# Mutating a minibinder against a nuclear transport factor 2 family protein

## The starting design

The starting design was a helical minibinder of 91 residues, set against a nuclear transport factor 2 family protein from Nocardiaceae. Every structure and binding outcome here was computed, and none was measured.

Target sequence: MEDRLAILELEGLYARFFDDHDGAAWAALFTSDGVYRSRERRSDLSTGTSVRGRESLHAFCNDAPYTGIHLMHLPQISIDGDRARSRVHMEWFGSFDTPGSSSKRLVGYYDVEYTRVGSTPVWQISDRVTTTFMAESRIVHGYVSGNGLDAADTRRM

Starting binder: GLEFLKELRKKEKENPPKKLSDFFKMLFEEMEKSDPDDFEFQFSFLQNFMSNFSHDSGLNKGGKFDEKSLEKLDKFFDKEEKKYEEFEKKQ

Predicted complex (target, then binder):
């Protein structure tokens, strides 16, 4: 039970630290050689993204040019001694860190592997694979002025 | 897709970025013009770029593009375009 609660909290901290761009805290959730990877939808093979090690993970989170909210859903967790794994379904809502960015939405899941720290109830991420199920960018709509006879403006936030 | 990559690369050649924030601005402008249905590809490209350039350019230091970094960027585009050309031929 204690191990399951630690993994649940770790997944909450993952979302919080990434959303806050706290690269140091986010990278510390991983083992020293931990990896964050992405995989194309409907593929068993990782394609493209692979960020290994705390220095690269720190920069990936700290300097991400987009900001949003990760909504982490209840994970399915299995624990076998000093190793654990989970499937974590998630949604992300955000935008690019630039004026006028349209809304972005991602839906997918993580396949996560964890390693226990010594004989403690402390766990770290050794491998994390993101699979995107749906990715959506909304077209910026024409602006409808709220004050009478104003002309339409194509920007909206 | 491949059209997005070629347009982005064309812009990069015409006005080479001096720092990573310049490249991100160029990238986001092209993404906002593009077909919304291409977003999954475009976001994947963004994350691939970050993973390849996060270490070399010192993203958290306001990373600057010198001649070496621009050569790396050019090779990165070559690799990405070649990958997509191969993928399209398999269709």
């Amino acid at each position: 039970m204690e191990d399951r609660l630690a993994i649940l909290e770790l997944e909450g901290l993952y979302a919080r630290f990434f959303d806050d761009h706290d690269g140091a805290a986010w990278a510390a959730l991983f083992t020293s050689d931990g990896v964050y990877r992405s995989r194309e939808r409907r593929s068993d093979l990782s394609t493209g993204t692979s960020v290994r090690g705390r220095e690269s993970l720190h920069a990936f989170c700290n300097d991400a040019p987009y900001t949003g909210i990760h909504l982490m859903h209840l994970p399915q967790i299995s624990i076998d001694g000093d190793r654990a794994r989970s499937r974590v379904h998630m949604e992300w809502f955000g935008s690019f860190d630039t004026p006028g960015s349209s809304s972005k939405r991602l839906v997918g899941y993580y396949d996560v592997e964890y390693t226990r720290v010594g004989s403690t109830p402390v766990w770290q991420i050794s491998d994390r694979v993101t699979t995107t199920f749906m990715a959506e960018s909304r077209i910026v709509h024409g602006y409808v002025s709220g004050n009478g006879l104003d002309a339409a403006d194509t920007r909206r936030m | 897709g491949l059209e997005f990559l070629k347009e982005l690369r064309k812009k990069e050649k015409e006005n080479p970025p001096k720092k990573l924030s310049d490249f991100f601005k160029m990238l986001f402008e092209e993404m906002e013009k593009s077909d919304p249905d291409d977003f999954e590809f475009q976001f994947s490209f963004l994350q691939n770029f970050m993973s390849n350039f996060s270490h070399d350019s010192g993203l958290n230091k306001g990373g600057k593009f010198d001649e070496k970094s621009l050569e790396k960027l050019d090779k990165f585009f070559d690799k990405e375009e070649k990958k997509y050309e191969e993928f399209e031929k398999k269709q």

The binder rested on the target mainly through helices 2 and 3. From helix 2, Phe24, Phe28 and Met31 together covered the target's Pro65, Phe96 and Thr98, while Glu32 paired with target Lys104. From helix 3, Phe39 lay across the target's strands, and Phe43, Leu46, Gln47 and Met50 gathered around target Tyr66.

Each step mutated the parent sequence, meaning the best binder so far, and was compared with it.

## Step 1: F24Y + G58A

Binder Phe24 lay against target Pro65, while Gly58 in helix 4 had no lasting contact. The pair ranked higher and became the parent sequence.

Tyr24 still lay on the proline, and Ala58 made no steady contact, so the interface does not explain the gain. Alanine may have steadied its helix, but neither mutation was tested alone.

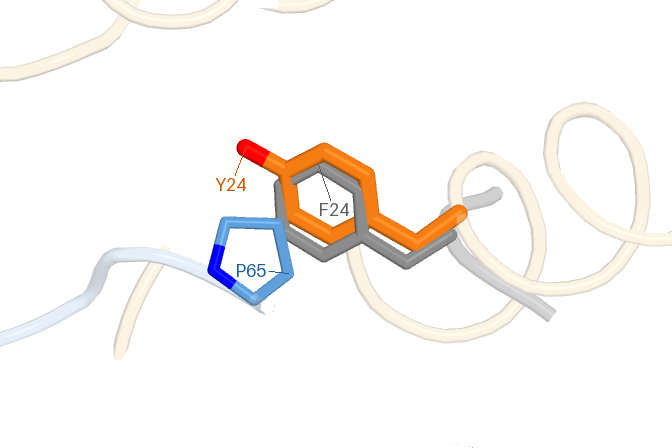
F24Y beside target Pro65, with the old side chain in gray, the new one in orange and the target in blue. Dashes in these pictures mark polar contacts in a single prediction; the description keeps to bonds found in a majority of the models.

## Step 2: F28W + L46Y

The binder's Phe28 touched target Pro65, Phe96 and Thr98, and its Leu46 touched target Tyr66. The calculation strongly disfavored enlarging both, and the parent sequence stayed.

No reliable binding pose emerged. One or both larger side chains may have lacked room.

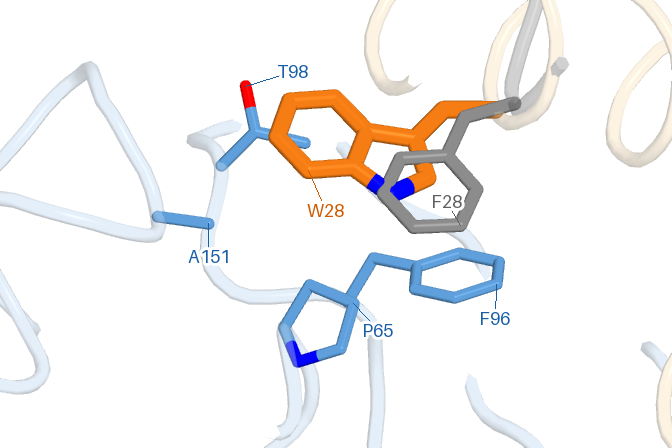
F28W with target Pro65, Phe96 and Thr98.

## Step 3: E32I + Q47R

Binder Glu32 formed a hydrogen bond with target Ser102 and a salt bridge with Lys104, while binder Gln47 hydrogen-bonded to target Tyr66. Predicted affinity was far lower, and the variant was dropped.

Ile32 held no steady contact, and Arg47 bonded to target Tyr36 instead. The lost polar pairings probably outweighed the new packing of binder Phe39 and Leu46 against target Phe96.

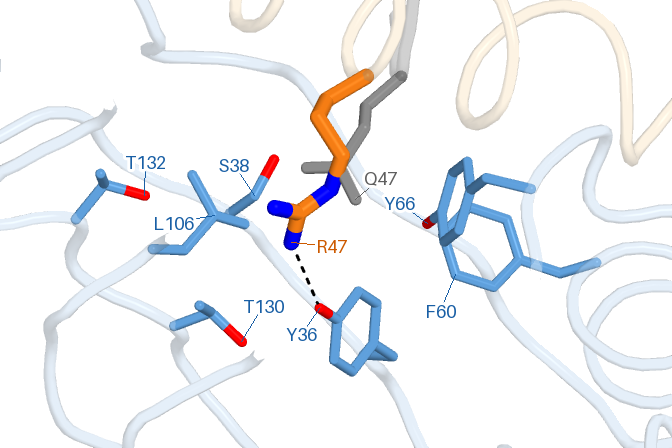
Q47R among target Tyr36, Phe60 and Tyr66.

## Step 4: F39M + Y84W

Binder Phe39 spanned target Lys104, Ala135, Glu136 and Ser137, and Tyr84 in binder helix 5 met target Leu45. This variant ranked lower and was not kept.

The pose shifted. Met39 no longer reached Ser137, and Trp84 lay on target Glu40 and Ser43. Despite some new contacts elsewhere, binder Phe43 left target Tyr66 and binder Asn48 lost its hydrogen bond to target Thr49. Either mutation could have disturbed the fit.

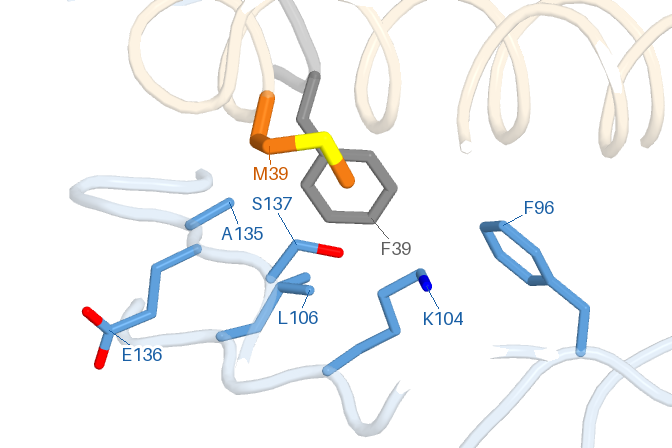
F39M with target Lys104, Ala135, Glu136 and Ser137.

## Step 5: L46Y + S51Y

In binder helix 3, Leu46 leaned on target Tyr66, and Ser51 only grazed target Thr49, Ser50, Val51 and Phe60. The two tyrosines were expected to hurt greatly and were discarded.

The binder could not be placed with confidence. L46Y was shared with step 2, which suggests crowding at position 46 without proving it.

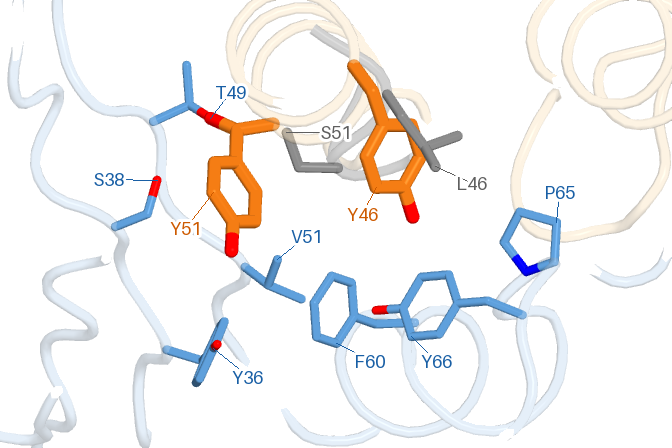
L46Y + S51Y near target Thr49, Phe60 and Tyr66.

## Step 6: S34D + F41A

Neither Ser34, in a binder loop, nor Phe41, in helix 3, touched the target consistently. Predicted affinity was about unchanged, so the parent sequence remained.

Asp34 gained a hydrogen bond to target Ser137 and a salt bridge with Arg138, while Ala41 brushed target Glu40. Polar groups must shed water to pair, which may explain why the new bonds brought no net gain.

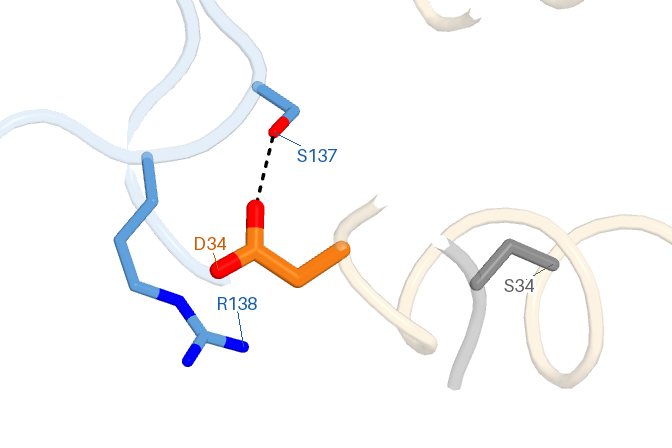
S34D with target Ser137 and Arg138, the old binder overlaid on the new pose.

## Step 7: F39H + K83A

Binder Phe39 covered the target's strands around Lys104 and Ala135, whereas Lys83 in binder helix 5 scarcely reached target Thr47. The pair ranked far lower and was set aside.

There was no trustworthy pose to inspect. Histidine, smaller and more polar than phenylalanine, is the likelier cause, since Lys83 had little contact to lose.

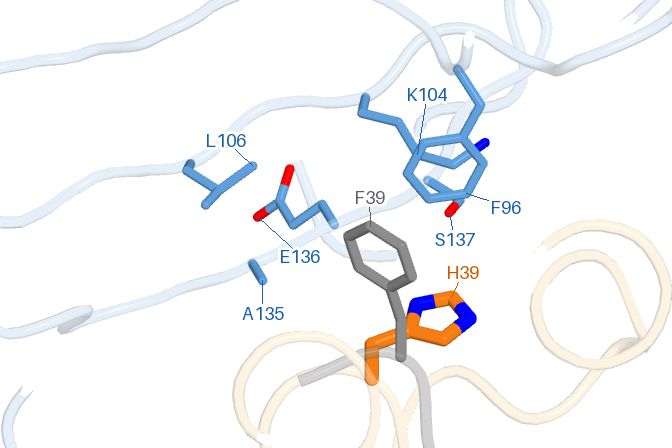
F39H with target Phe96, Lys104 and Ala135.

## Step 8: E32G + F43D

Binder Glu32 bonded to target Ser102 and Lys104, and binder Phe43 nestled among target Tyr66, Phe96 and Leu106. These mutations were heavily disfavored by the calculation and went no further.

No convincing complex was predicted. Either could plausibly do harm: glycine removes a salt bridge and can loosen a helix, while aspartate brings a charge to a hydrophobic patch.

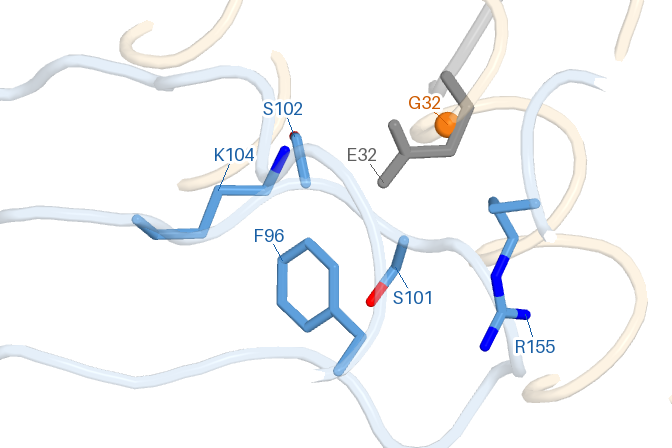
E32G with target Ser101, Ser102 and Lys104.

## Step 9: E32A + F39M

The binder's Glu32 and Phe39 both met target Lys104, one by charge and the other by packing. Replacing them left predicted affinity far lower, and the parent sequence was retained.

The pose was uncertain. F39M had accompanied a smaller loss in step 4, hinting that the glutamate mattered, although that variant also carried Y84W.

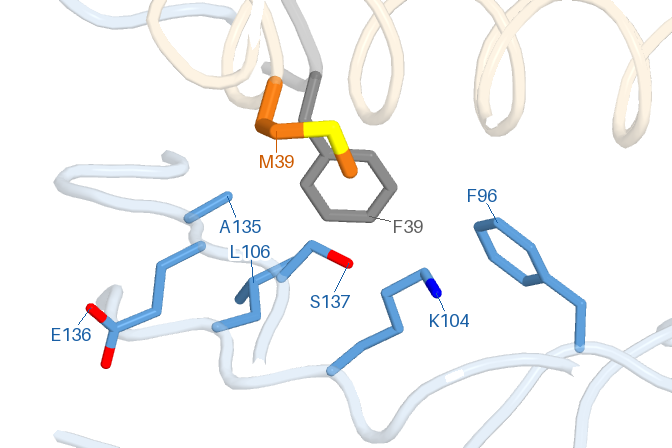
F39M beside target Lys104, Ala135 and Ser137.

## Step 10: F28L + E40K

Binder Phe28 sat on target Pro65, Phe96 and Thr98. The binder's Glu40, in helix 3, touched target Ala135 and lay near the target's own Glu40. The calculation favored this pair, which became the parent sequence.

Leu28 still covered Pro65 and Phe96. Lys40 packed against target Thr132 and Ala135 and hydrogen-bonded to the Thr132 backbone, while binder Glu32 added contacts with target Phe96 and Ser101. Relief of repulsion between the neighboring glutamates is a plausible reason, though F28L may have contributed.

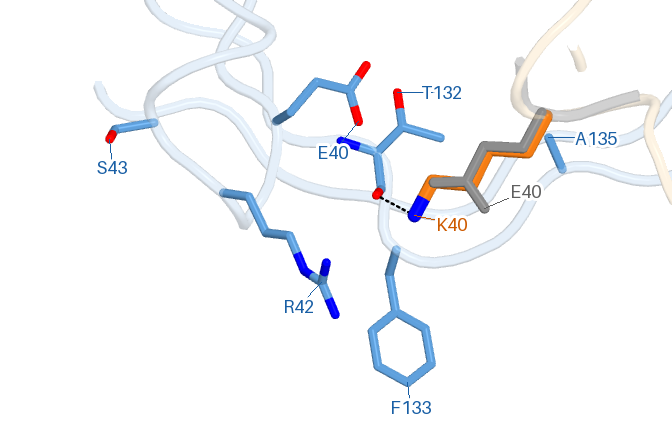
Binder mutation E40K with target Glu40, Thr132, Phe133 and Ala135.

## Step 11: F43W + S51A

Binder Phe43 contacted target Tyr66, Phe96 and Leu106, and binder Ser51 by now touched target Thr49 and hydrogen-bonded to its backbone. Predicted affinity was higher, and both mutations were carried forward.

Trp43 kept the old partners and also reached target Trp92. Ala51 stayed against Thr49 without the hydrogen bond, and binder Lys40 stopped packing against target Thr132. The larger ring probably filled the hydrophobic patch better, and alanine may have supported the helix.

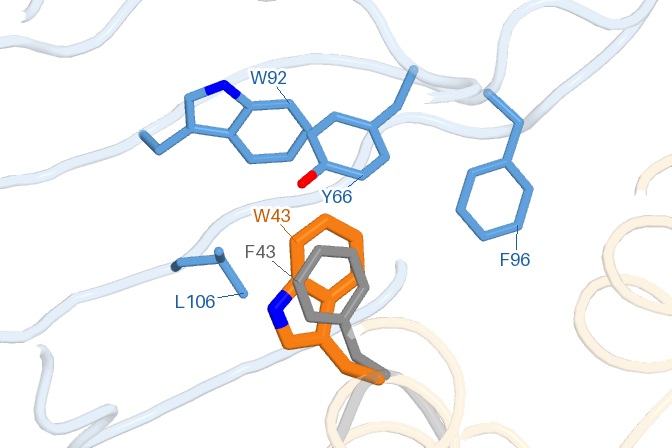
F43W among target Tyr66, Trp92, Phe96 and Leu106.

## Step 12: N52S + L59K

The binder's Asn52 in helix 3 and Leu59 in helix 4 had no stable target partners. The variant ranked about level with the parent sequence and did not replace it.

Ser52 hydrogen-bonded to target Thr49, binder Ala58 met target Glu55, and Lys59 remained unengaged. As in step 6, extra contacts did not amount to a predicted gain.

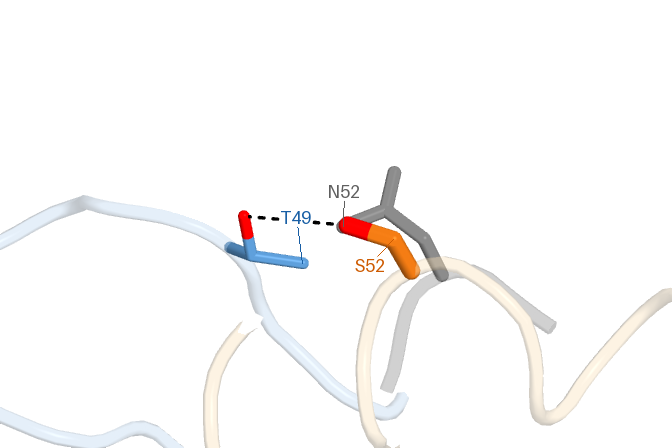
N52S beside target Thr49.

## Step 13: Q47L + H55P

Binder Gln47 hydrogen-bonded to target Tyr66, and His55, in a binder loop, lightly touched target Ser56. Together the mutations were expected to hurt, and neither was kept.

Leu47 only skimmed target Thr49, Phe60 and Tyr66, and Pro55 had no steady contact. Losing the Tyr66 bond would fit both this result and step 3, although proline may also have strained the loop.

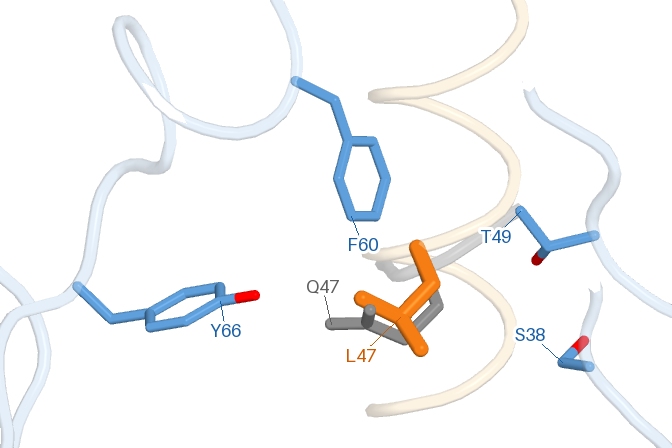
Q47L with target Thr49, Phe60 and Tyr66.

## Step 14: Y24L + F39M

Binder Tyr24 rested on target Pro65, while binder Phe39 now touched target Phe96 as well as its earlier partners. The calculation disfavored the pair, leaving the parent sequence in place.

Leu24 still met Pro65, but Met39 missed Phe96. Binder Lys40 moved its packing from target Ala135 to Thr132, and binder Ser54 left target Ser56. A flat ring may fit better at one or both mutated positions.

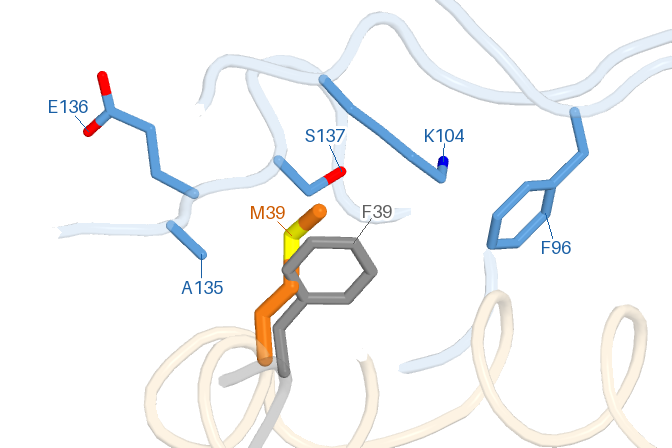
F39M with target Phe96, Lys104 and Ala135.

## Step 15: E32K + F39H

Binder Glu32 engaged target Phe96, Ser101, Ser102 and Lys104, and binder Phe39 stretched from target Phe96 and Lys104 to Ser137. This variant ranked far lower and was dropped.

The prediction gave no dependable pose. Lys32 would be expected to repel target Lys104, and His39 had already accompanied a large loss in step 7, so either could be responsible.

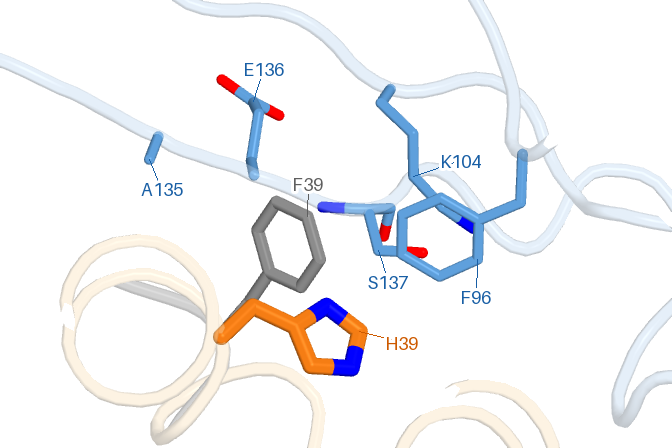
F39H with target Phe96, Lys104 and Ser137, the variant overlaid on the earlier design's pose.

## The final design

The best design came from step 11 and carried F24Y + F28L + E40K + F43W + S51A + G58A. It ranked far higher than the start, and its interface was predicted with confidence.

Final binder: GLEFLKELRKKEKENPPKKLSDFYKMLLEEMEKSDPDDFKFQWSFLQNFMANFSHDSALNKGGKFDEKSLEKLDKFFDKEEKKYEEFEKKQ

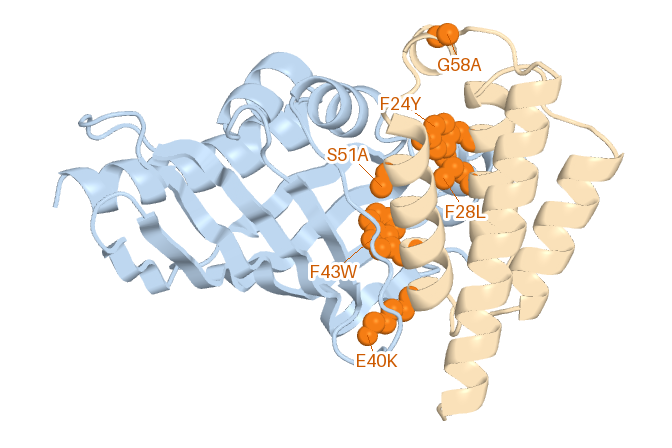
The final complex, with the target in pale blue, the binder in pale orange and the side chains that differ from the start as orange spheres.

## What this target wants from a binder

The predictions favored a hydrophobic center over the target's Pro65, Tyr66, Trp92, Phe96 and Leu106. On the binder, that meant a large aromatic at 43, phenylalanine at 39, a ring at 24, and moderately sized nonpolar side chains in Leu28, Met31, Leu46 and Met50.

Around that center, they favored matched polar groups: binder Glu32 for target Lys104 and the nearby serines, Gln47 for target Tyr66, and Lys40 for the backbone of target Thr132 and Phe133, near the target's acidic Glu40.

They disfavored every variant that replaced binder Glu32, Phe39 or Gln47, put tyrosine at 46, or placed a negative charge at 43. Variants with new polar bonds from 34 or 52 brought no predicted benefit. Because mutations came in pairs, these preferences for individual positions remain inferences.